Interviewer: This site mixes exposed aromatic and aliphatic side chains with many charged groups, so a binder has to cover greasy patches while giving polar atoms partners to replace water. The target is a DUF2947 domain-containing protein from Weeksellaceae: MSNTIIKKTFYSEYFDEKIENIYLLDEDEASKLWSDKIDKSSNNFYKINDDNPIIYNSKNIGDWRNYYDSNNILGLQKFLKSILNWEKEELVFFCINKNTIITTLYHVFLENIFNFLELYDDCPILISHEKLECIYFTPLGNTFYSSYKI

The starting design is a 74-residue minibinder: MLLSREERRELYYAAFAEAARELEEQTGRPFPLDDAARERFVDAMDRTPVGGSSGGAIDPEVKLRIFRKLFVDR

Folding the sequences together gives this model.
Amino acid sequence: MSNTIIKKTFYSEYFDEKIENIYLLDEDEASKLWSDKIDKSSNNFYKINDDNPIIYNSKNIGDWRNYYDSNNILGLQKFLKSILNWEKEELVFFCINKNTIITTLYHVFLENIFNFLELYDDCPILISHEKLECIYFTPLGNTFYSSYKI
Amino acid sequence: MLLSREERRELYYAAFAEAARELEEQTGRPFPLDDAARERFVDAMDRTPVGGSSGGAIDPEVKLRIFRKLFVDR
């Protein structure tokens, strides 16, 4: 199974035409990743039960829309880096729903964070390949951090 | 498509009013809804499932569930 470069997908218009290192996961791989890392019984964030640690361990760490509305991309990057101690080359997944997951390197995500956040007006979940923690971004601008270790 | 913060908030306000109307029809009792109740609903909606959320549509079952949880079922 192979991932598709984002520029060859329906999402191409959201990213700079020169971007080369952002990929849309194959739907079967996305579904498996969602079931393994997010929730076995739901298809999207909104159907995740309160007994899932992504939800019950979450805490509000700040407002992402304040940076977005003021066009302060460097501020948002710095905000996330102050919370997440992820390596810049770490593989990350931007999870829109069970069938739609975009993968890239953490630094590429940060460099294009406004483009990612413009993709969808829902609650996307950013996860790491290696770490058992996530950030999710709510439509009104709340940013939640959760660790879903036992 | 990303709505503005104001556009999204107005969507939640509409959902609050619609849920109150539907539950009044079901129970025969009005809910005395003030600004504080409306804001509690908005906060809960922003953290909870919203079906068909892209483009502004809210799942009718979700808004009723949130409203019941906050103001009816206590």

What kind of evidence do we have?

Designer: Every structure and every effect on binding here is computed rather than measured.

Interviewer: The first mutant changes aspartate 46 to asparagine, valine 50 to tryptophan and serine 54 to aspartate. Is it a less effective binder?

Designer: Yes, it is predicted to be less effective. In the starting design, Asp46 on helix 2 hydrogen-bonds to the target's Thr138, Asn142 and Leu140 backbone. In the following loop, Val50 rests on target Tyr46 and Ser54 grazes target Asp122. The mutant cannot be placed reliably, and no single substitution can be blamed.

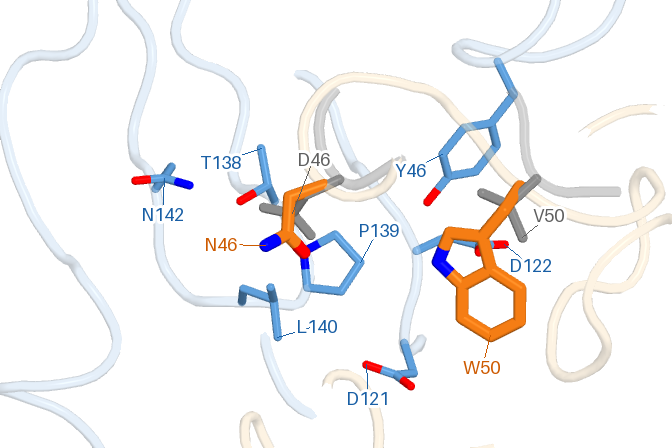
Aspartate 46 to asparagine and valine 50 to tryptophan, overlaid on the earlier pose, with old side chains gray, new ones orange and target residues, including Tyr46, Thr138 and Asn142, blue. Throughout, dashed lines are the polar contacts of just the one model drawn; the text follows the consensus of the predictions, so the two can differ.

Interviewer: If we change only aspartate 46 to alanine, do we lose affinity?

Designer: Yes, predicted affinity falls, and no dependable binding mode emerges. A methyl group cannot form hydrogen bonds, which suggests that those made by the carboxylate help anchor helix 2.

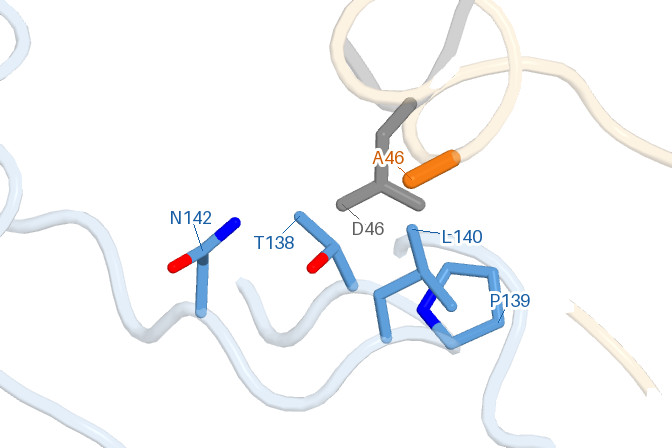
Aspartate 46 to alanine, beside target Thr138, Leu140 and Asn142.

Interviewer: Does changing leucine 2 to asparagine, proline 49 to methionine and valine 50 to leucine gain or lose affinity?

Designer: It loses affinity in the model. Leu2, in the opening loop, nestles against target Trp64, Tyr68 and their neighbours, while Pro49 and Val50 cover target Tyr46. Polar asparagine may suit that aromatic patch poorly, but the mutant's position is uncertain and the other substitutions could contribute.

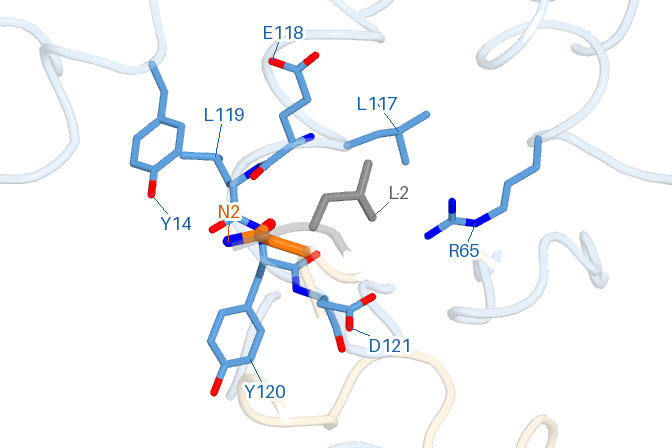
Leucine 2 to asparagine, overlaid on the earlier pose near target Arg65, Glu118 and Asp121.

Interviewer: Do tyrosine 12 to lysine, aspartate 46 to serine and arginine 65 to glutamate weaken binding?

Designer: Yes, modelled binding is weaker. Tyr12 on helix 1 ordinarily lies against target Leu140, and the binder's Arg65 on helix 3 skims target Tyr46. There is no trustworthy structure for the mutant, though losing Asp46 could be explanation enough.

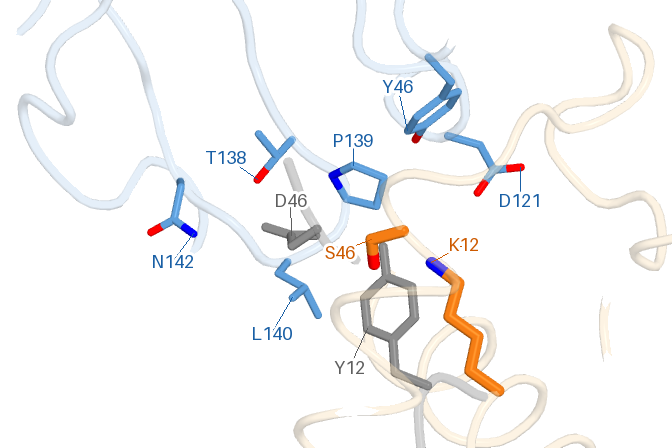
Aspartate 46 to serine and tyrosine 12 to lysine, near target Thr138, Leu140 and Asn142.

Interviewer: With leucine 2 to arginine, arginine 9 to proline and aspartate 46 to phenylalanine, do we lose affinity?

Designer: Yes, it is expected to fall. The placement is unresolved, but chemistry offers several suspects: a charge replaces the leucine facing target Trp64, proline may distort helix 1, and phenylalanine cannot reproduce the hydrogen bonds of Asp46.

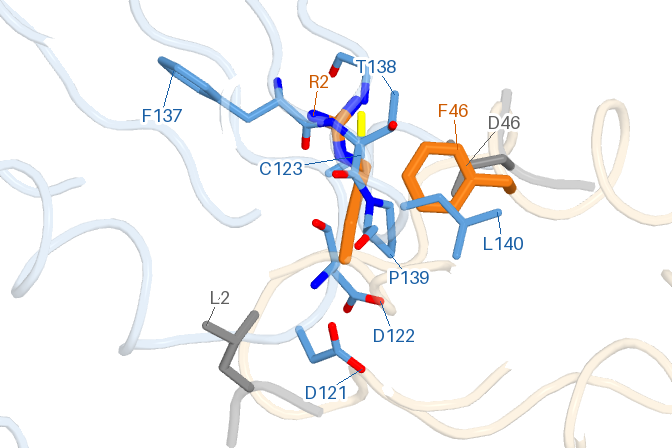
Leucine 2 to arginine and aspartate 46 to phenylalanine, overlaid on the earlier pose near target Asp121, Thr138 and Leu140.

Interviewer: How do methionine 1 to asparagine, arginine 9 to leucine and arginine 47 to serine compare with the incumbent, our best design so far?

Designer: Predicted affinity is roughly conserved. Residue 1 still only brushes the target, and Leu9 meets target Leu140 as arginine does. On helix 2, Ser47 gives up a hydrogen bond to target Ser58 but stays against Phe144, so that bond looks dispensable here. The starting design remains the incumbent.

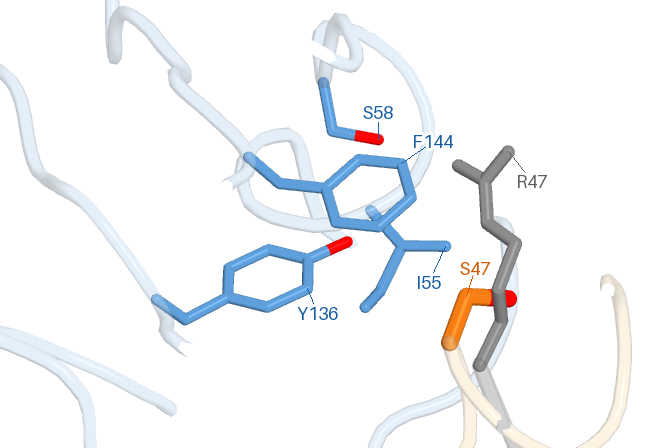
Arginine 47 to serine, with target Ser58, Tyr136 and Phe144.

Interviewer: Do leucine 2 to serine, arginine 9 to glutamate and arginine 47 to valine make the binder less effective?

Designer: Yes, according to the prediction, which offers no reliable arrangement. Serine may be too small and polar to replace Leu2 against the target's aromatic rings, although changes opposite target Leu140 and Phe144 come with it.

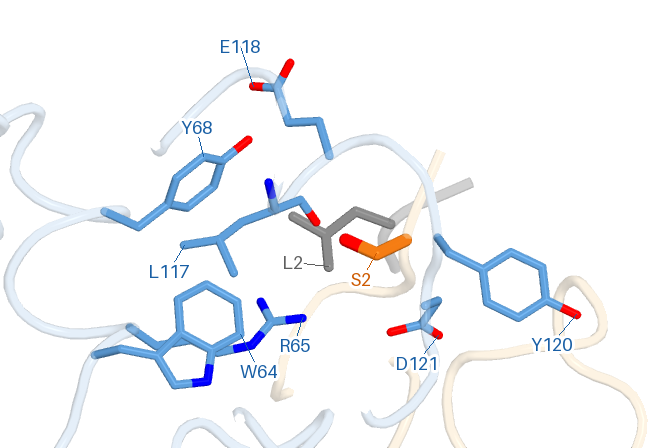
Leucine 2 to serine, overlaid on the earlier pose near target Trp64 and Tyr68.

Interviewer: If we change arginine 5 to tryptophan, proline 49 to tyrosine and lysine 69 to tyrosine, does affinity drop?

Designer: Yes, computed affinity drops. Arg5 on helix 1 forms salt bridges with target Asp63 and Asp69 and hydrogen-bonds to Asn66 and the Leu140 backbone. Lys69 on helix 3 pairs with target Asp50. Neutral rings cannot supply those charges, a plausible cause, but Pro49 changes too and the new contacts are unknown.

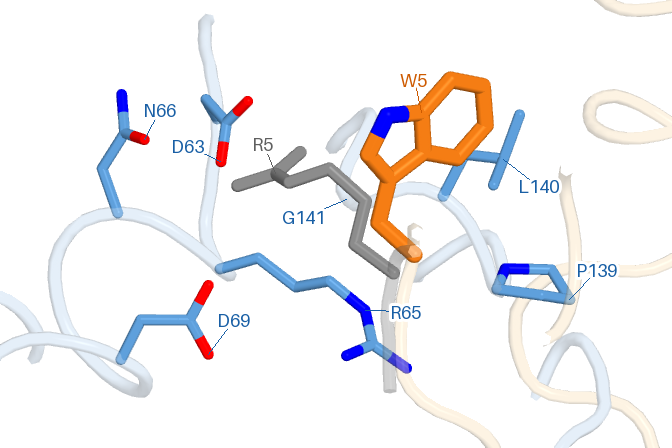
Arginine 5 to tryptophan, overlaid on the earlier pose near target Asp63, Asn66 and Asp69.

Interviewer: Is aspartate 46 to histidine, on its own, a gain or a loss?

Designer: A predicted loss, with no settled pose. Histidine can hydrogen-bond, so polarity alone seems insufficient. The site around target Thr138 and Asn142 probably prefers a compact, negatively charged acceptor.

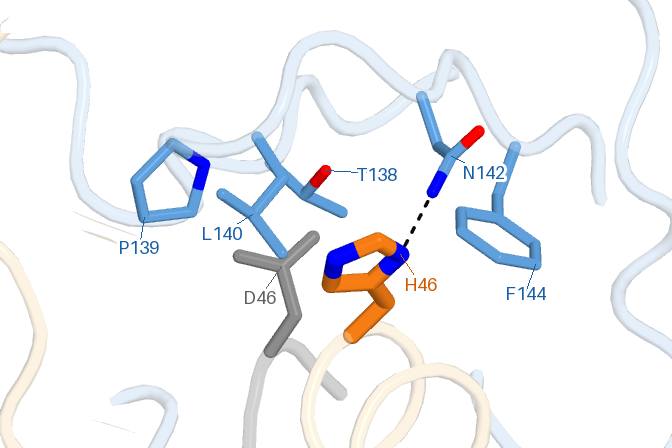
Aspartate 46 to histidine, among target Thr138, Leu140 and Asn142.

Interviewer: Do leucine 2 to phenylalanine, arginine 8 to glutamine and arginine 9 to glutamate impair binding?

Designer: No, modelled binding is about equal, and the incumbent stays. Phe2 still covers target Trp64 and Tyr68, consistent with a hydrophobic preference there. On helix 1, Gln8 and Glu9 remain against target Leu140. The salt bridge from Arg8 to target Asp121 disappears, perhaps offset by a new hydrogen bond to that aspartate from the binder's Met1 backbone.

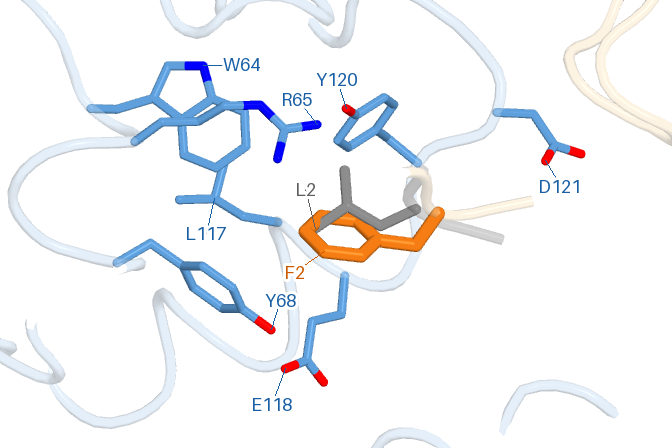
Leucine 2 to phenylalanine, with target Trp64, Tyr68 and Leu117.

Interviewer: If we change tyrosine 12 to phenylalanine, do we lose affinity?

Designer: No, we gain predicted affinity, and this becomes the incumbent. The ring sits on target Leu140 with or without its hydroxyl, and a less polar ring may suit that surface. Elsewhere, Arg47 gains a hydrogen bond to target Tyr136, but Arg5 loses its bridge to target Asp69 and Arg8 approaches the target's like-charged Arg65. The contacts give no clear explanation.

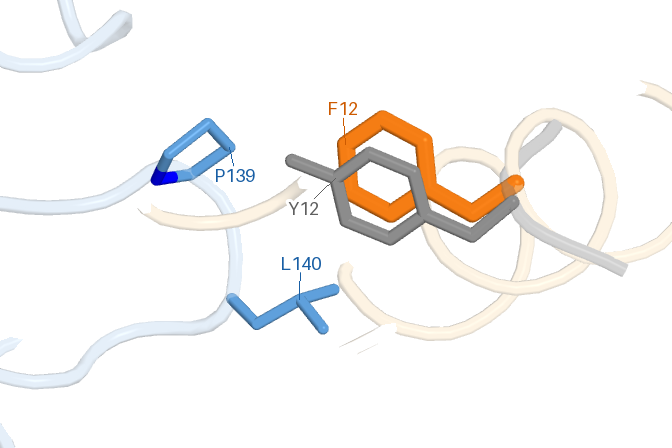
Tyrosine 12 to phenylalanine, beside target Pro139 and Leu140.

Interviewer: Do threonine 48 to tyrosine, proline 49 to glycine and valine 62 to serine gain or lose against that incumbent?

Designer: They gain computed affinity, and all are carried forward. At the end of helix 2, Tyr48 trades threonine's contact with target Tyr46 for a hydrogen bond to target Asp50. Gly49 and, on helix 3, Ser62 touch Tyr46 more lightly than their predecessors, while the binder's Arg65 now hydrogen-bonds to its backbone. The region may be resettling around polar contacts, but no substitution earns individual credit.

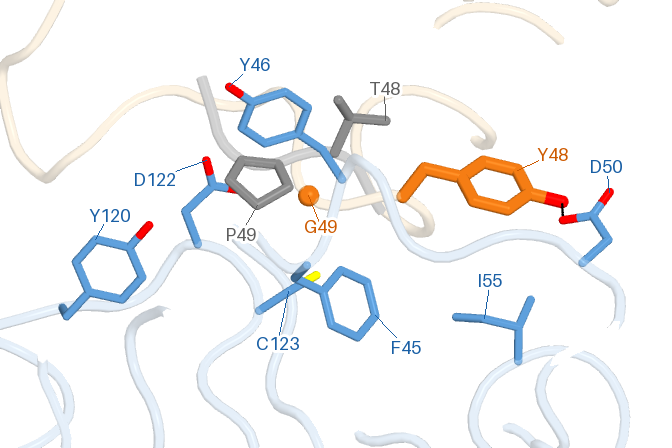
Proline 49 to glycine and threonine 48 to tyrosine, near target Tyr46, Asp50 and Ile55.

Interviewer: Does valine 50 to serine render the binder less effective?

Designer: No, it is predicted to be more effective, and Ser50 joins the incumbent. Valine at this stage scarcely reaches target Tyr46, whereas serine settles against it, and the binder's Asp59 gains a hydrogen bond to the same tyrosine. The smaller residue may let the loop fit more closely.

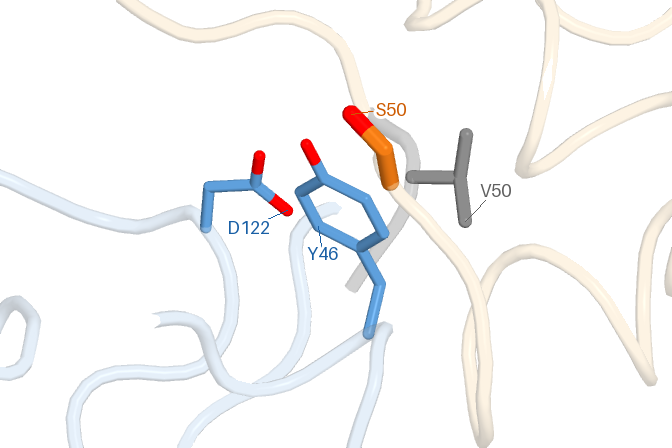
Valine 50 to serine, with target Tyr46 and Asp122.

Interviewer: Does aspartate 46 to tyrosine cost us affinity?

Designer: Yes, predicted affinity falls sharply, and no convincing complex forms. The bulky ring probably cannot fit where aspartate links target Thr138, Asn142 and the Leu140 backbone. The improvements elsewhere do not make up for it.

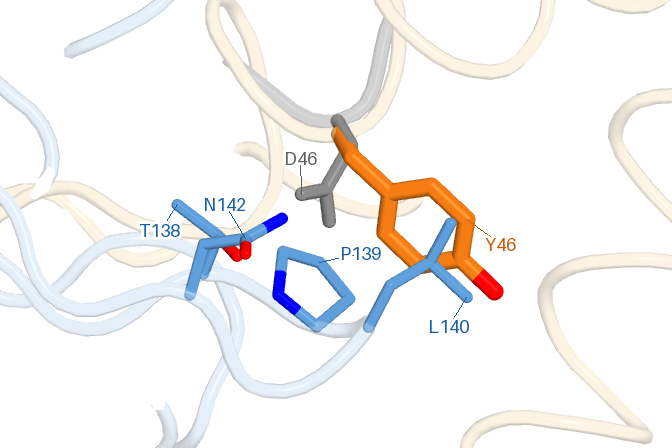
Aspartate 46 to tyrosine, overlaid on the earlier pose near target Thr138, Leu140 and Asn142.

Interviewer: Does serine 4 to glycine gain or lose affinity?

Designer: Neither, modelled affinity is about the same, so Ser4 stays. Either residue in this loop only grazes target Arg65, suggesting that the side chain contributes little. Arg8 picks up contact with target Leu140 without evident benefit.

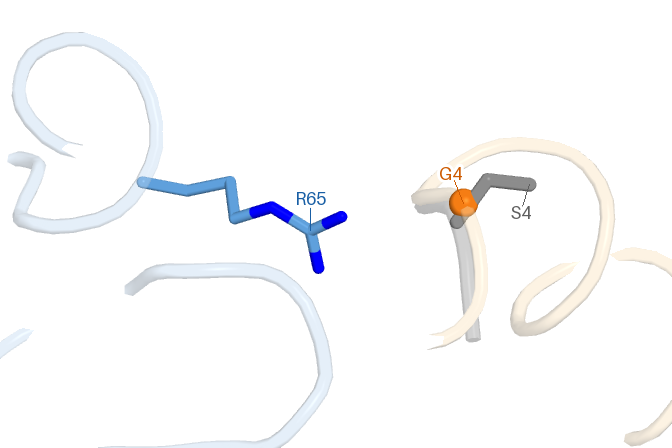
Serine 4 to glycine, beside target Arg65.

Interviewer: Does serine 62 to aspartate weaken the binder?

Designer: Yes, binding is expected to weaken. Both side chains lie against target Tyr46, so the contacts do not explain it. One possibility is the cost of stripping water from a carboxylate beside an aromatic ring.

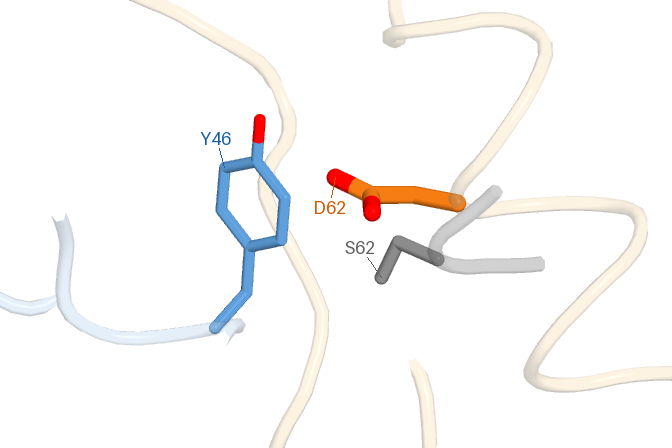
Serine 62 to aspartate, beside target Tyr46.

Interviewer: With methionine 1 to arginine, arginine 8 to tyrosine and glycine 55 to aspartate, do we lose affinity?

Designer: No, predicted affinity is essentially kept, and so is the incumbent. Loop positions 1 and 55 make no lasting contact before or after. Tyr8 stays on target Pro139 and replaces the salt bridge to Asp121 with a hydrogen bond and packing. Removing a positive charge near target Arg65 may help balance the exchange.

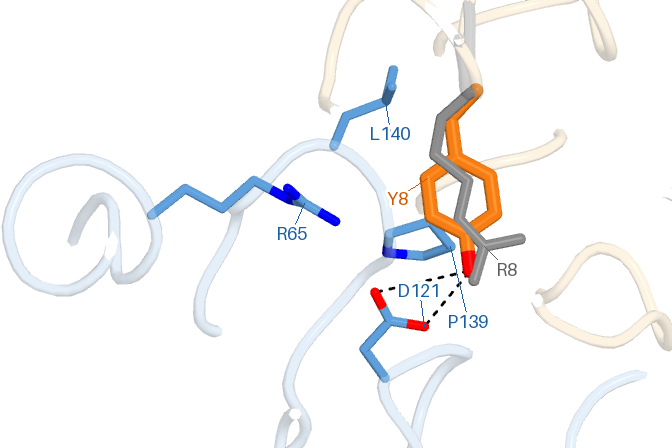
Arginine 8 to tyrosine, with target Arg65, Asp121 and Pro139.

Interviewer: Is arginine 8 to tyrosine a gain or a loss alongside serine 50 to alanine and serine 62 to valine?

Designer: That mutant loses computed affinity. Tyr8 now leans on target Tyr120 and Pro139 without bonding to Asp121. Ala50 leaves target Tyr46 for Cys123 and Pro139, while Val62 stays on Tyr46. The binder's Gly51 loses its backbone hydrogen bond to target Asp122, and Leu2 shifts contacts too. Since Tyr8 is tolerated in the previous mutant, a disturbed loop is a reasonable but unproven cause.

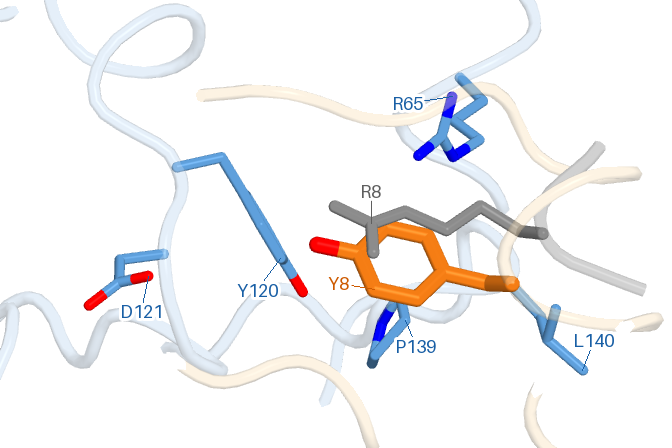
Arginine 8 to tyrosine, with target Tyr120, Asp121 and Pro139.

Interviewer: Which design comes out best overall?

Designer: The one carrying tyrosine 12 to phenylalanine, threonine 48 to tyrosine, proline 49 to glycine, valine 50 to serine and valine 62 to serine. It is predicted to bind far better than the start, with a confidently modelled interface: MLLSREERRELFYAAFAEAARELEEQTGRPFPLDDAARERFVDAMDRYGSGGSSGGAIDPESKLRIFRKLFVDR

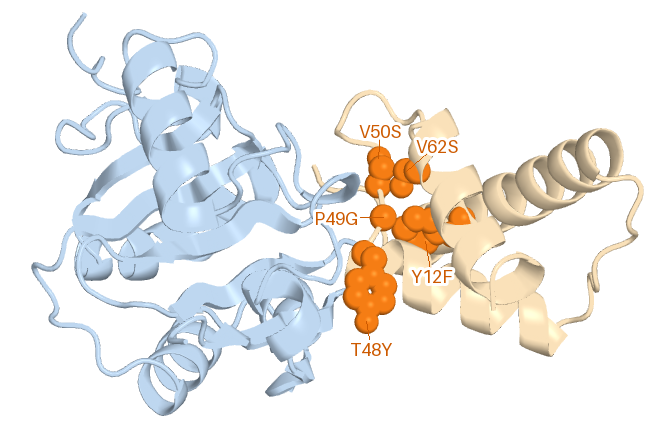
The whole final complex, with the target pale blue, the binder pale orange and side chains that differ from the start as orange spheres.

Interviewer: What does this target want from a binder?

Designer: The predictions most clearly favor aspartate at binder position 46, bonded to target Thr138, Asn142 and the Leu140 backbone. They also favor phenylalanine at 12 against target Pro139 and Leu140, and serine at 50 against target Tyr46. Combined substitutions suggest, less firmly, leucine or phenylalanine at 2 for target Trp64 and Tyr68, and positive charges at 5 and 69 for target Asp63 and Asp50.

In the favored arrangement, Tyr48 rests on target Ile55, the Gly51 and Gly52 backbones bond to target Asp122, and the binder's Asp59, Ser62 and Arg65 gather around target Tyr46. Binder positions 1, 4, 8, 9, 47 and 55 tolerate some change. The predictions argue against replacing Asp46 or putting aspartate at 62 and, more tentatively, against polar residues at 2 or aromatic ones at 5 and 69.